# Reworking a nanobody against UPF0235 protein OP8BY_0833

The target is UPF0235 protein OP8BY_0833, a bacterial protein, and the binder is a nanobody. Both chains are numbered sequentially from their first residue. Every structure and every outcome below is computed: a model's view of the interface, not a laboratory result.

Target sequence: MAKTILTVRVQPKASKREIVPITATEFRVRLTSAPEKGRANRELLELLSEHLDLPLSRLKIVRGEKSRVKLVEIS

Starting nanobody: QVQLVESGGGLVQAGGSLRLSCAASESISRIGMMGWFRQAPGPEREFVATIFLNNGHKYYRNSVKGRFTISRDNAKNTVYLQMNNMKPEDTAVYYCAAMGAVTTANEPHSMYWGQGTQVTVSS

## The CDR2 turn facing E50 and D53

The first design changed one residue of the starting nanobody, which served as the current lead: N54Y, in CDR2. The binder's N54 side chain hydrogen-bonded to the backbone of the target's E50 and rested against the target's D53. The N54Y variant's binding to the target was predicted to underperform the current lead, so N54 stayed. The model could not place Y54 reliably, which leaves its contacts unknown. A likely reason is that tyrosine is much bulkier than asparagine and lacks the amide group that suited this polar spot.

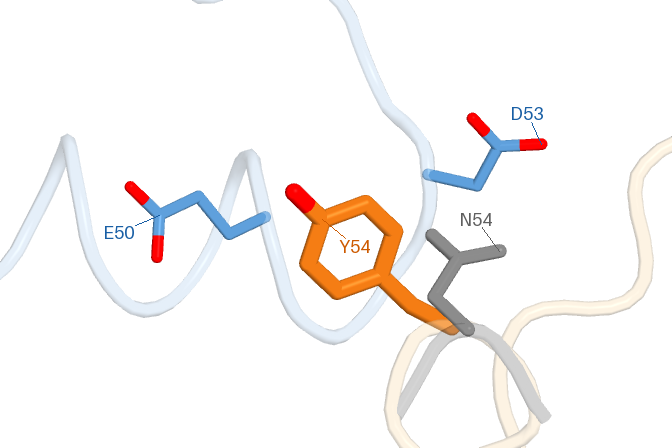
Close-up of N54Y, with the old side chain in gray, the new one in orange and the target's E50 and D53 in blue. The close-ups each come from a single predicted structure, whose polar contacts are dashed; the text goes by what most predictions agree on, which may be fewer bonds.

## CDR2 positions 52 and 59, beside I19

The next design combined three substitutions: G32T in CDR1, with F52L and Y59M in CDR2. In the lead, G32 only grazed the target's H51 and L52, F52 lay against I19 and H51, and Y59 covered E18 and I19. Predicted binding to the target after this triple change was greatly reduced, and the lead was kept. None of the three new residues had a dependable position. Two aromatic rings were lost at once, which may have cost contact area, but the trial cannot say which substitution did the harm.

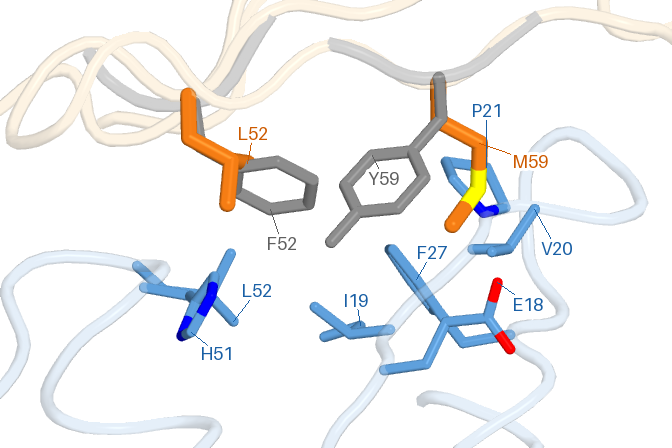
F52L and Y59M laid onto the earlier design's pose, near the target's E18, I19, V20, P21, F27, H51 and L52.

Y59M returned in another triple, this time with P108E and S110L in CDR3. Y59 still covered the target's E18 and I19, while P108 lightly met I74 and S110 lightly met T4. The outcome: a binder predicted to be much looser than the current lead, which therefore stood. Again the new side chains could not be placed with any confidence. E108 brought a charge near the greasy I74, a plausible handicap, yet the blame cannot be divided among the three.

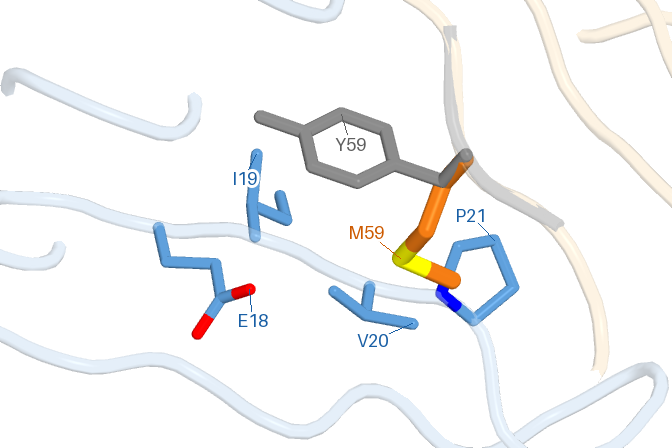
Y59M laid onto the earlier design's pose, with the target's E18, I19, V20 and P21.

Y59W then tested position 59 alone. The tyrosine it replaced sat against the target's E18 and I19. The Y59W variant's binding to the target was predicted to fall far short of the current lead, so Y59 remained. No trustworthy contacts were available for W59. Tryptophan is aromatic like tyrosine but larger, so aromaticity alone was evidently not enough here; the extra bulk may have been hard to fit.

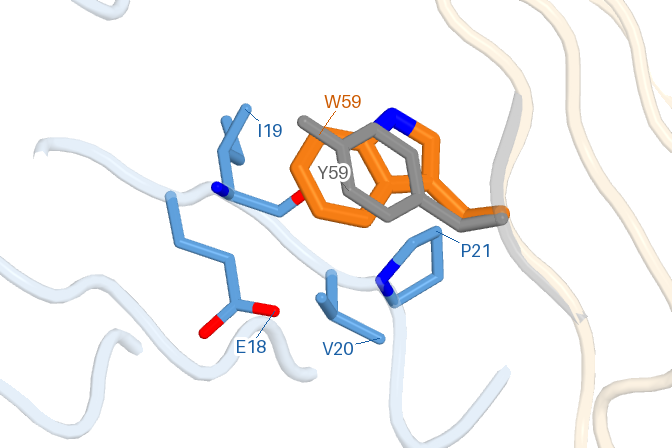
Y59W laid onto the earlier design's pose, beside the target's E18, I19, V20 and P21.

F52Q changed only position 52, where the phenylalanine lay against the target's I19 and H51. Predicted binding to the target after F52Q was greatly reduced, and F52 was retained. The model gave no firm location for Q52. Glutamine swaps an aromatic ring for a flexible polar chain, probably a poor exchange beside the hydrophobic I19.

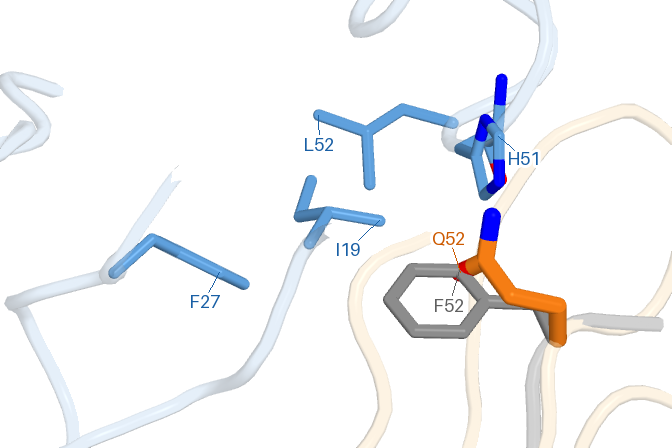
F52Q laid onto the earlier design's pose, with the target's I19, F27, H51 and L52.

## CDR3 beside T4 and L54

S110R moved the work to CDR3. The small S110 made only light contact with the target's T4. The outcome: a binder predicted to be looser than the current lead, which was left as it was. Where R110 would settle remained unclear. Arginine is far larger than serine and carries a charge, so crowding or an unpaired charge is a reasonable suspicion, though no contact confirms it.

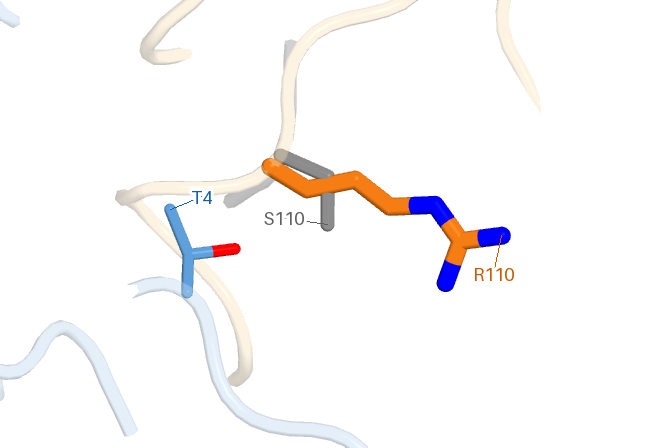
S110R laid onto the earlier design's pose, near the target's T4.

A105Y altered another CDR3 residue, one with no steady contact to the target. The A105Y variant's binding to the target was predicted to parallel the current lead, and the substitution was not carried forward. Y105 made no steady contact either. A large aromatic side chain appears to bring little when it does not reach the target.

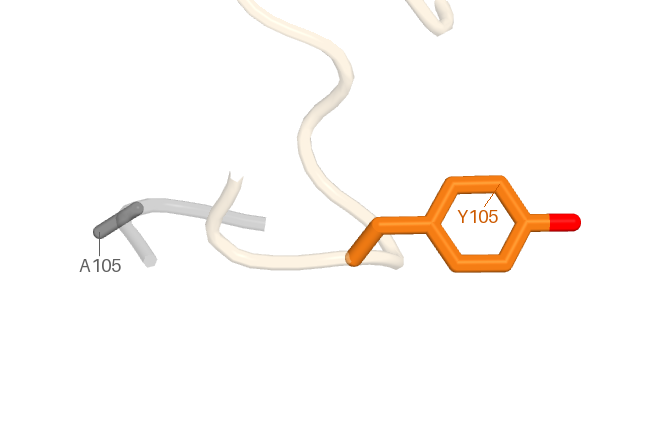
A105Y in the new pose with the old binder laid over it; no target residue lies close enough to be drawn.

H109A shortened a CDR3 side chain that rested on the target's L54. The backbone of H109 also hydrogen-bonded to the target's T4. Predicted binding to the target after H109A was reduced, and H109 stayed in the lead. A109 had no confidently predicted contacts. Alanine has very little side chain to offer, so a loss of coverage over L54 is the likeliest explanation.

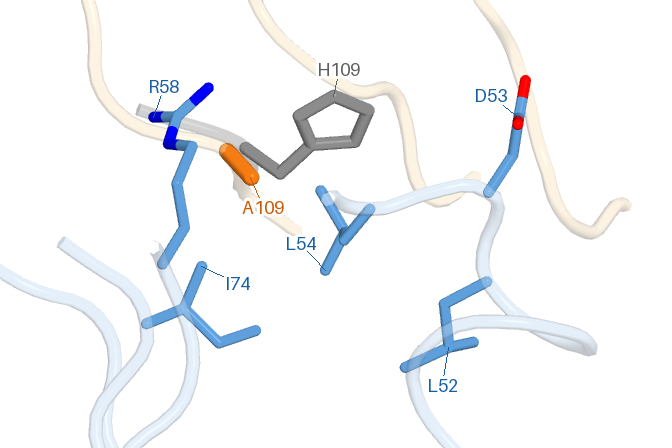
Close-up of H109A, with the target's L52, D53, L54, R58 and I74.

H109M put a longer, hydrophobic side chain at the same place, again replacing the histidine that touched L54 and used its backbone to bond with T4. The outcome: a binder predicted to be on par with the current lead, which was not replaced. M109 kept the backbone hydrogen bond to T4 and the contact with L54, and added the target's I74. Elsewhere, the binder's R30 came close to the target's R58, two positive charges together. That may have offset the added contact, but the evidence is thin.

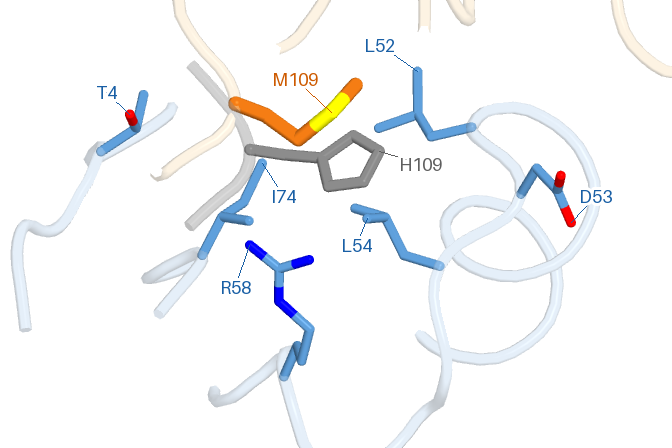
Close-up of H109M, with the target's T4, L52, D53, L54, R58 and I74.

## From CDR2 at I19 to CDR3 at I74

F52H went back to the phenylalanine that touched the target's I19 and H51. The F52H variant's binding to the target was predicted to fall far below that of the current lead, so F52 was kept once more. H52 could not be positioned reliably. Histidine is aromatic, but its ring is smaller and more polar than phenylalanine's, which may suit I19 less well.

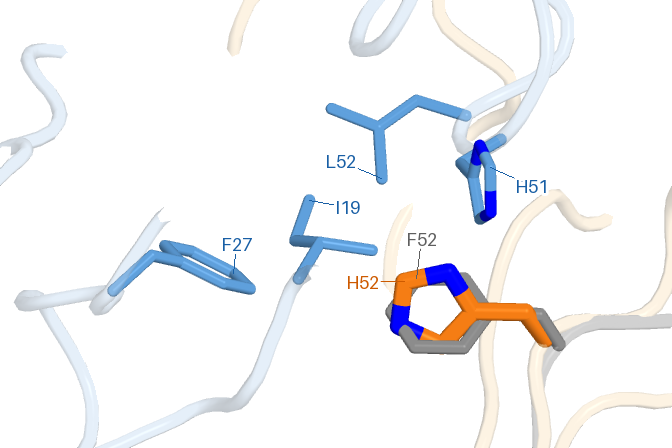
F52H laid onto the earlier design's pose, with the target's I19, F27, H51 and L52.

The following design joined R30S in CDR1 to P108A and H109F in CDR3. In the lead, the R30 side chain hydrogen-bonded to the backbone of the target's D53, P108 lightly touched I74, and H109 combined its contact with L54 and its backbone hydrogen bond to T4. Predicted binding to the target after these three substitutions was improved, and the triple variant became the current lead. S30 lost the bond to D53 and had no steady contact. A108 now met the target's A2, while F109 kept the backbone bond to T4 and reached L52, L54 and I74. The broader hydrophobic contact of F109 probably helped, but the three changes were never separated.

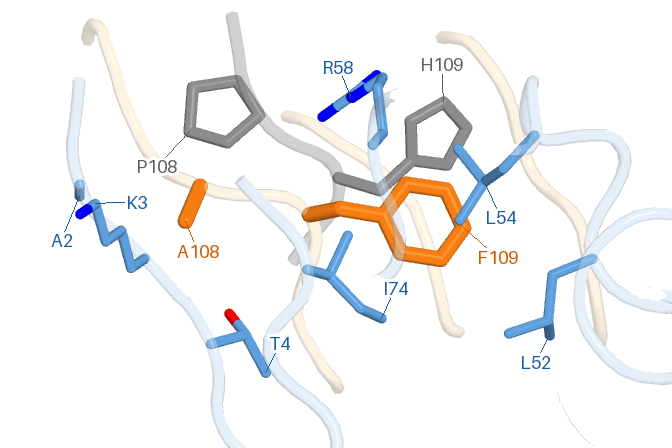
Close-up of P108A and H109F, with the target's A2, K3, T4, L52, L54, R58 and I74.

## The polar side of CDR2, from E18 to E50

Y59E, made on the new lead, replaced a tyrosine that lay against the target's E18, I19 and V20. The outcome: a binder predicted to be tighter than the current lead, and Y59E was carried forward. E59 sat near E18, an apparent clash of like charges, yet its side chain hydrogen-bonded to the backbone of I19 and still touched I19 and V20. That new bond may outweigh the repulsion. Nearby, the binder's F37 gained contact with I22, and H57 exchanged a hydrogen bond to H51 for simple contact with it.

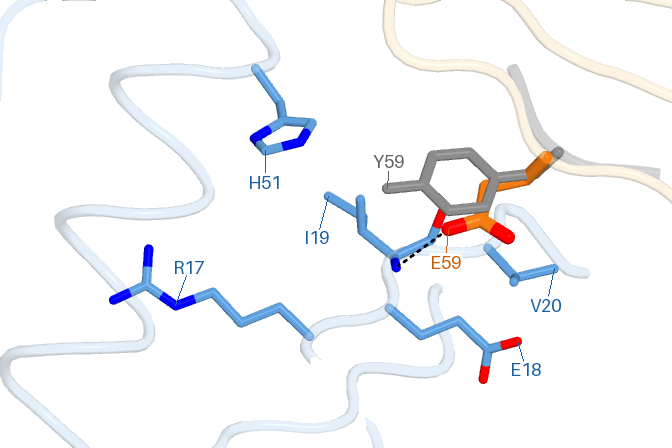
Close-up of Y59E, with the target's R17, E18, I19, V20 and H51.

N55L addressed a CDR2 asparagine whose side chain hydrogen-bonded to the target's E50. The N55L variant's binding to the target was predicted to underperform the current lead, so N55 stayed. L55 touched E50 and H51 but formed no hydrogen bond. The neighboring N54 also lost its bond to the backbone of E50, and F37 lost its contact with I22. A greasy leucine is probably a weak match for the charged E50.

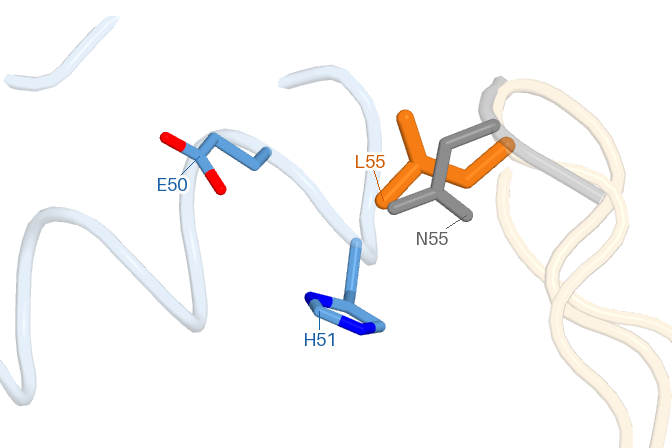
Close-up of N55L, with the target's E50 and H51.

## Position 52 between I19 and L52

Three substitutions came together next: G32S in CDR1, F52L in CDR2 and A108V in CDR3. G32 was just within reach of the target's H51 and L52, F52 lay against I19, H51 and L52, and A108 lightly touched A2. Predicted binding to the target after the triple change was greatly reduced, and the lead was unchanged. The model was unsure of all three new residues. Losing the ring at position 52 is a plausible factor, since leucine is not aromatic, but the combination hides each contribution.

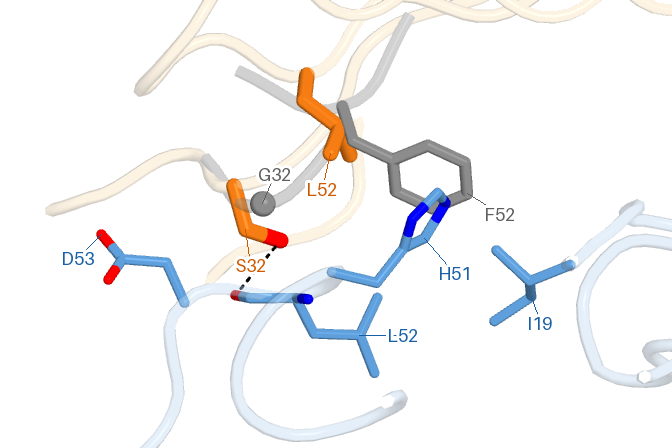
Close-up of G32S and F52L, with the target's I19, H51, L52 and D53.

F52Y kept an aromatic ring at position 52 and added a hydroxyl group. The phenylalanine it replaced touched the target's I19, H51 and L52. The outcome: a binder predicted to be much tighter than the current lead, making F52Y part of the new one. Y52 kept all three contacts, and its side chain gained a hydrogen bond to the backbone of I19. That bond, added without giving up the ring, is the likely source of the gain. E59 also came to rest against E18, while F37 lost contact with T23.

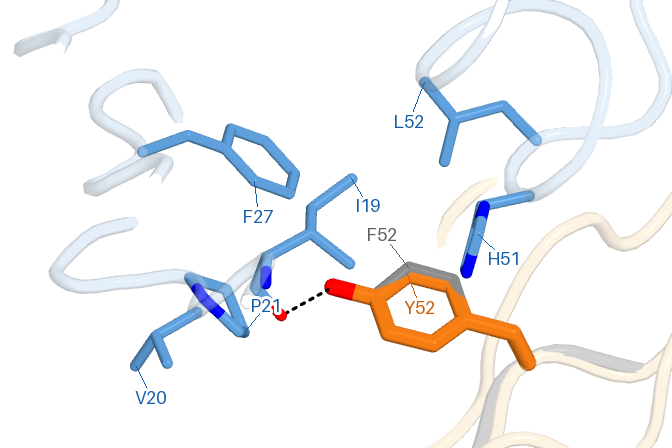
Close-up of F52Y, with the target's I19, V20, P21, F27, H51 and L52.

## CDR1 and CDR2 around D53

Another triple brought together N54R and H57Q in CDR2 and E107W in CDR3. N54 hydrogen-bonded to the backbone of the target's E50 and touched D53, H57 lay against H51, and E107 had no steady contact. The variant's binding to the target was predicted to fall far short of the current lead, which stayed in place. R54 formed a salt bridge with D53 but no longer bonded to E50. Q57 hydrogen-bonded to H51, and W107 still touched nothing steadily. Elsewhere, Y52 lost L52, N55 lost its bond to E50, and E59 lost contact with E18. The new salt bridge may not have repaid these losses, though no single substitution can be blamed.

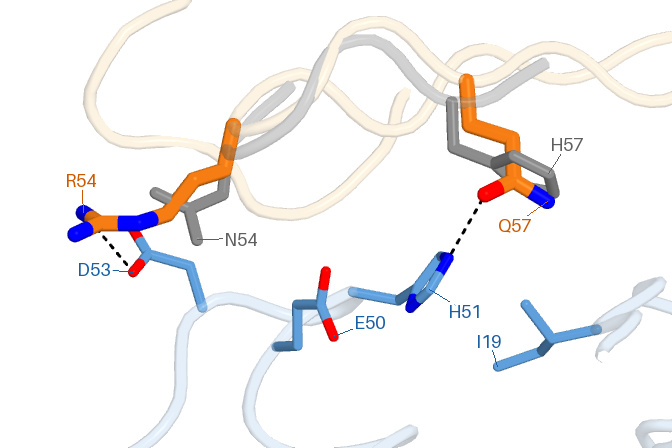
Close-up of N54R and H57Q, with the target's I19, E50, H51 and D53.

G32R tested position 32 by itself, replacing a glycine that was only just in reach of the target's H51 and L52. Predicted binding to the target after G32R was greatly reduced, and the lead kept its glycine. R32 made many contacts: its side chain hydrogen-bonded to the backbone of L52 and D53 and rested against both. It also came near the positively charged R58. N55 lost its hydrogen bonds to E50 and H51, E59 lost contact with E18, and F37 gained T23. Charge repulsion from R58 and the lost CDR2 contacts are the likely costs.

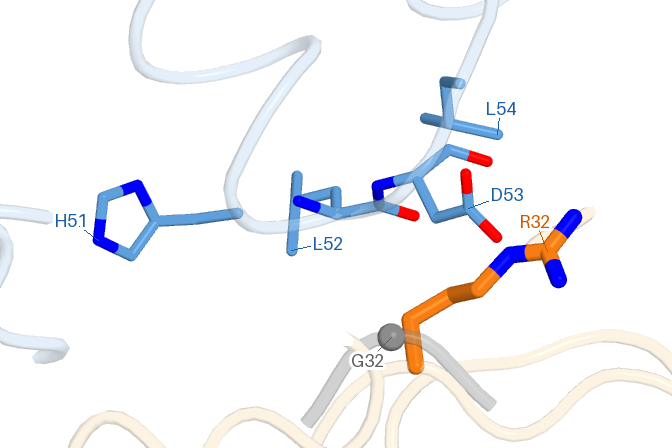
Close-up of G32R, with the target's H51, L52, D53 and L54.

The overall best was the design carrying F52Y, which also held R30S, Y59E, P108A and H109F. It was predicted to bind far better than the starting nanobody, with a confidently modelled interface.

Final nanobody: QVQLVESGGGLVQAGGSLRLSCAASESISSIGMMGWFRQAPGPEREFVATIYLNNGHKEYRNSVKGRFTISRDNAKNTVYLQMNNMKPEDTAVYYCAAMGAVTTANEAFSMYWGQGTQVTVSS

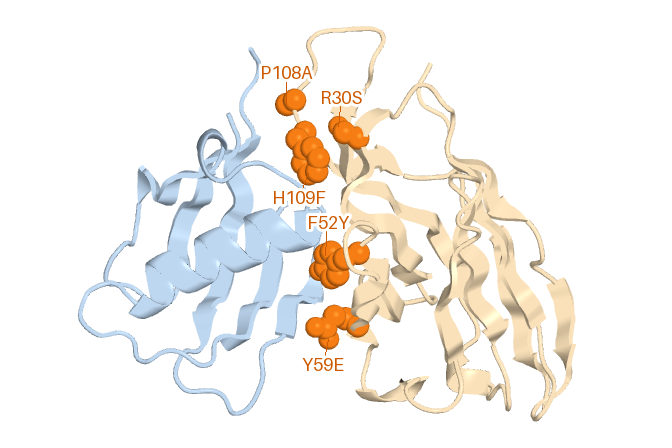
The whole final complex, with the target in pale blue, the binder in pale orange and the side chains that differ from the start as orange spheres.

## What this target wants from a binder

The predictions favor a tyrosine at binder position 52, where its ring can cover the target's I19, H51 and L52 while its side chain bonds to the I19 backbone. Phenylalanine was the next best choice. Glutamine and histidine each fared much worse alone, and leucine appeared only in poor combinations.

At position 59, they favor glutamate, which bonds to the I19 backbone despite sitting near E18. Tryptophan was much worse than tyrosine; methionine was tried only alongside other changes, so its own effect is uncertain.

The stretch from E50 to D53 calls for small polar side chains at positions 54 and 55. Asparagine at both supports hydrogen bonds to E50, and tyrosine at 54 or leucine at 55 weakened predicted binding. Arginine at 54 remains unresolved because it came with two other substitutions.

In CDR3, position 109 favors a sizeable side chain over L54 and I74. Alanine was worse than histidine, methionine matched it, and phenylalanine belonged to an improved triple. The backbone bond to T4 is worth preserving. Position 110 is best left small: arginine hurt, and leucine appeared only in a poor combination.

Finally, the predictions advise against arginine at position 32, close to the target's R58. They also suggest judging a new contact by what it displaces: R32 gained several, yet predicted binding fell sharply. The binder's M33, F47, T50, M99 and W113 also line the final interface, but none was varied, so their importance remains untested.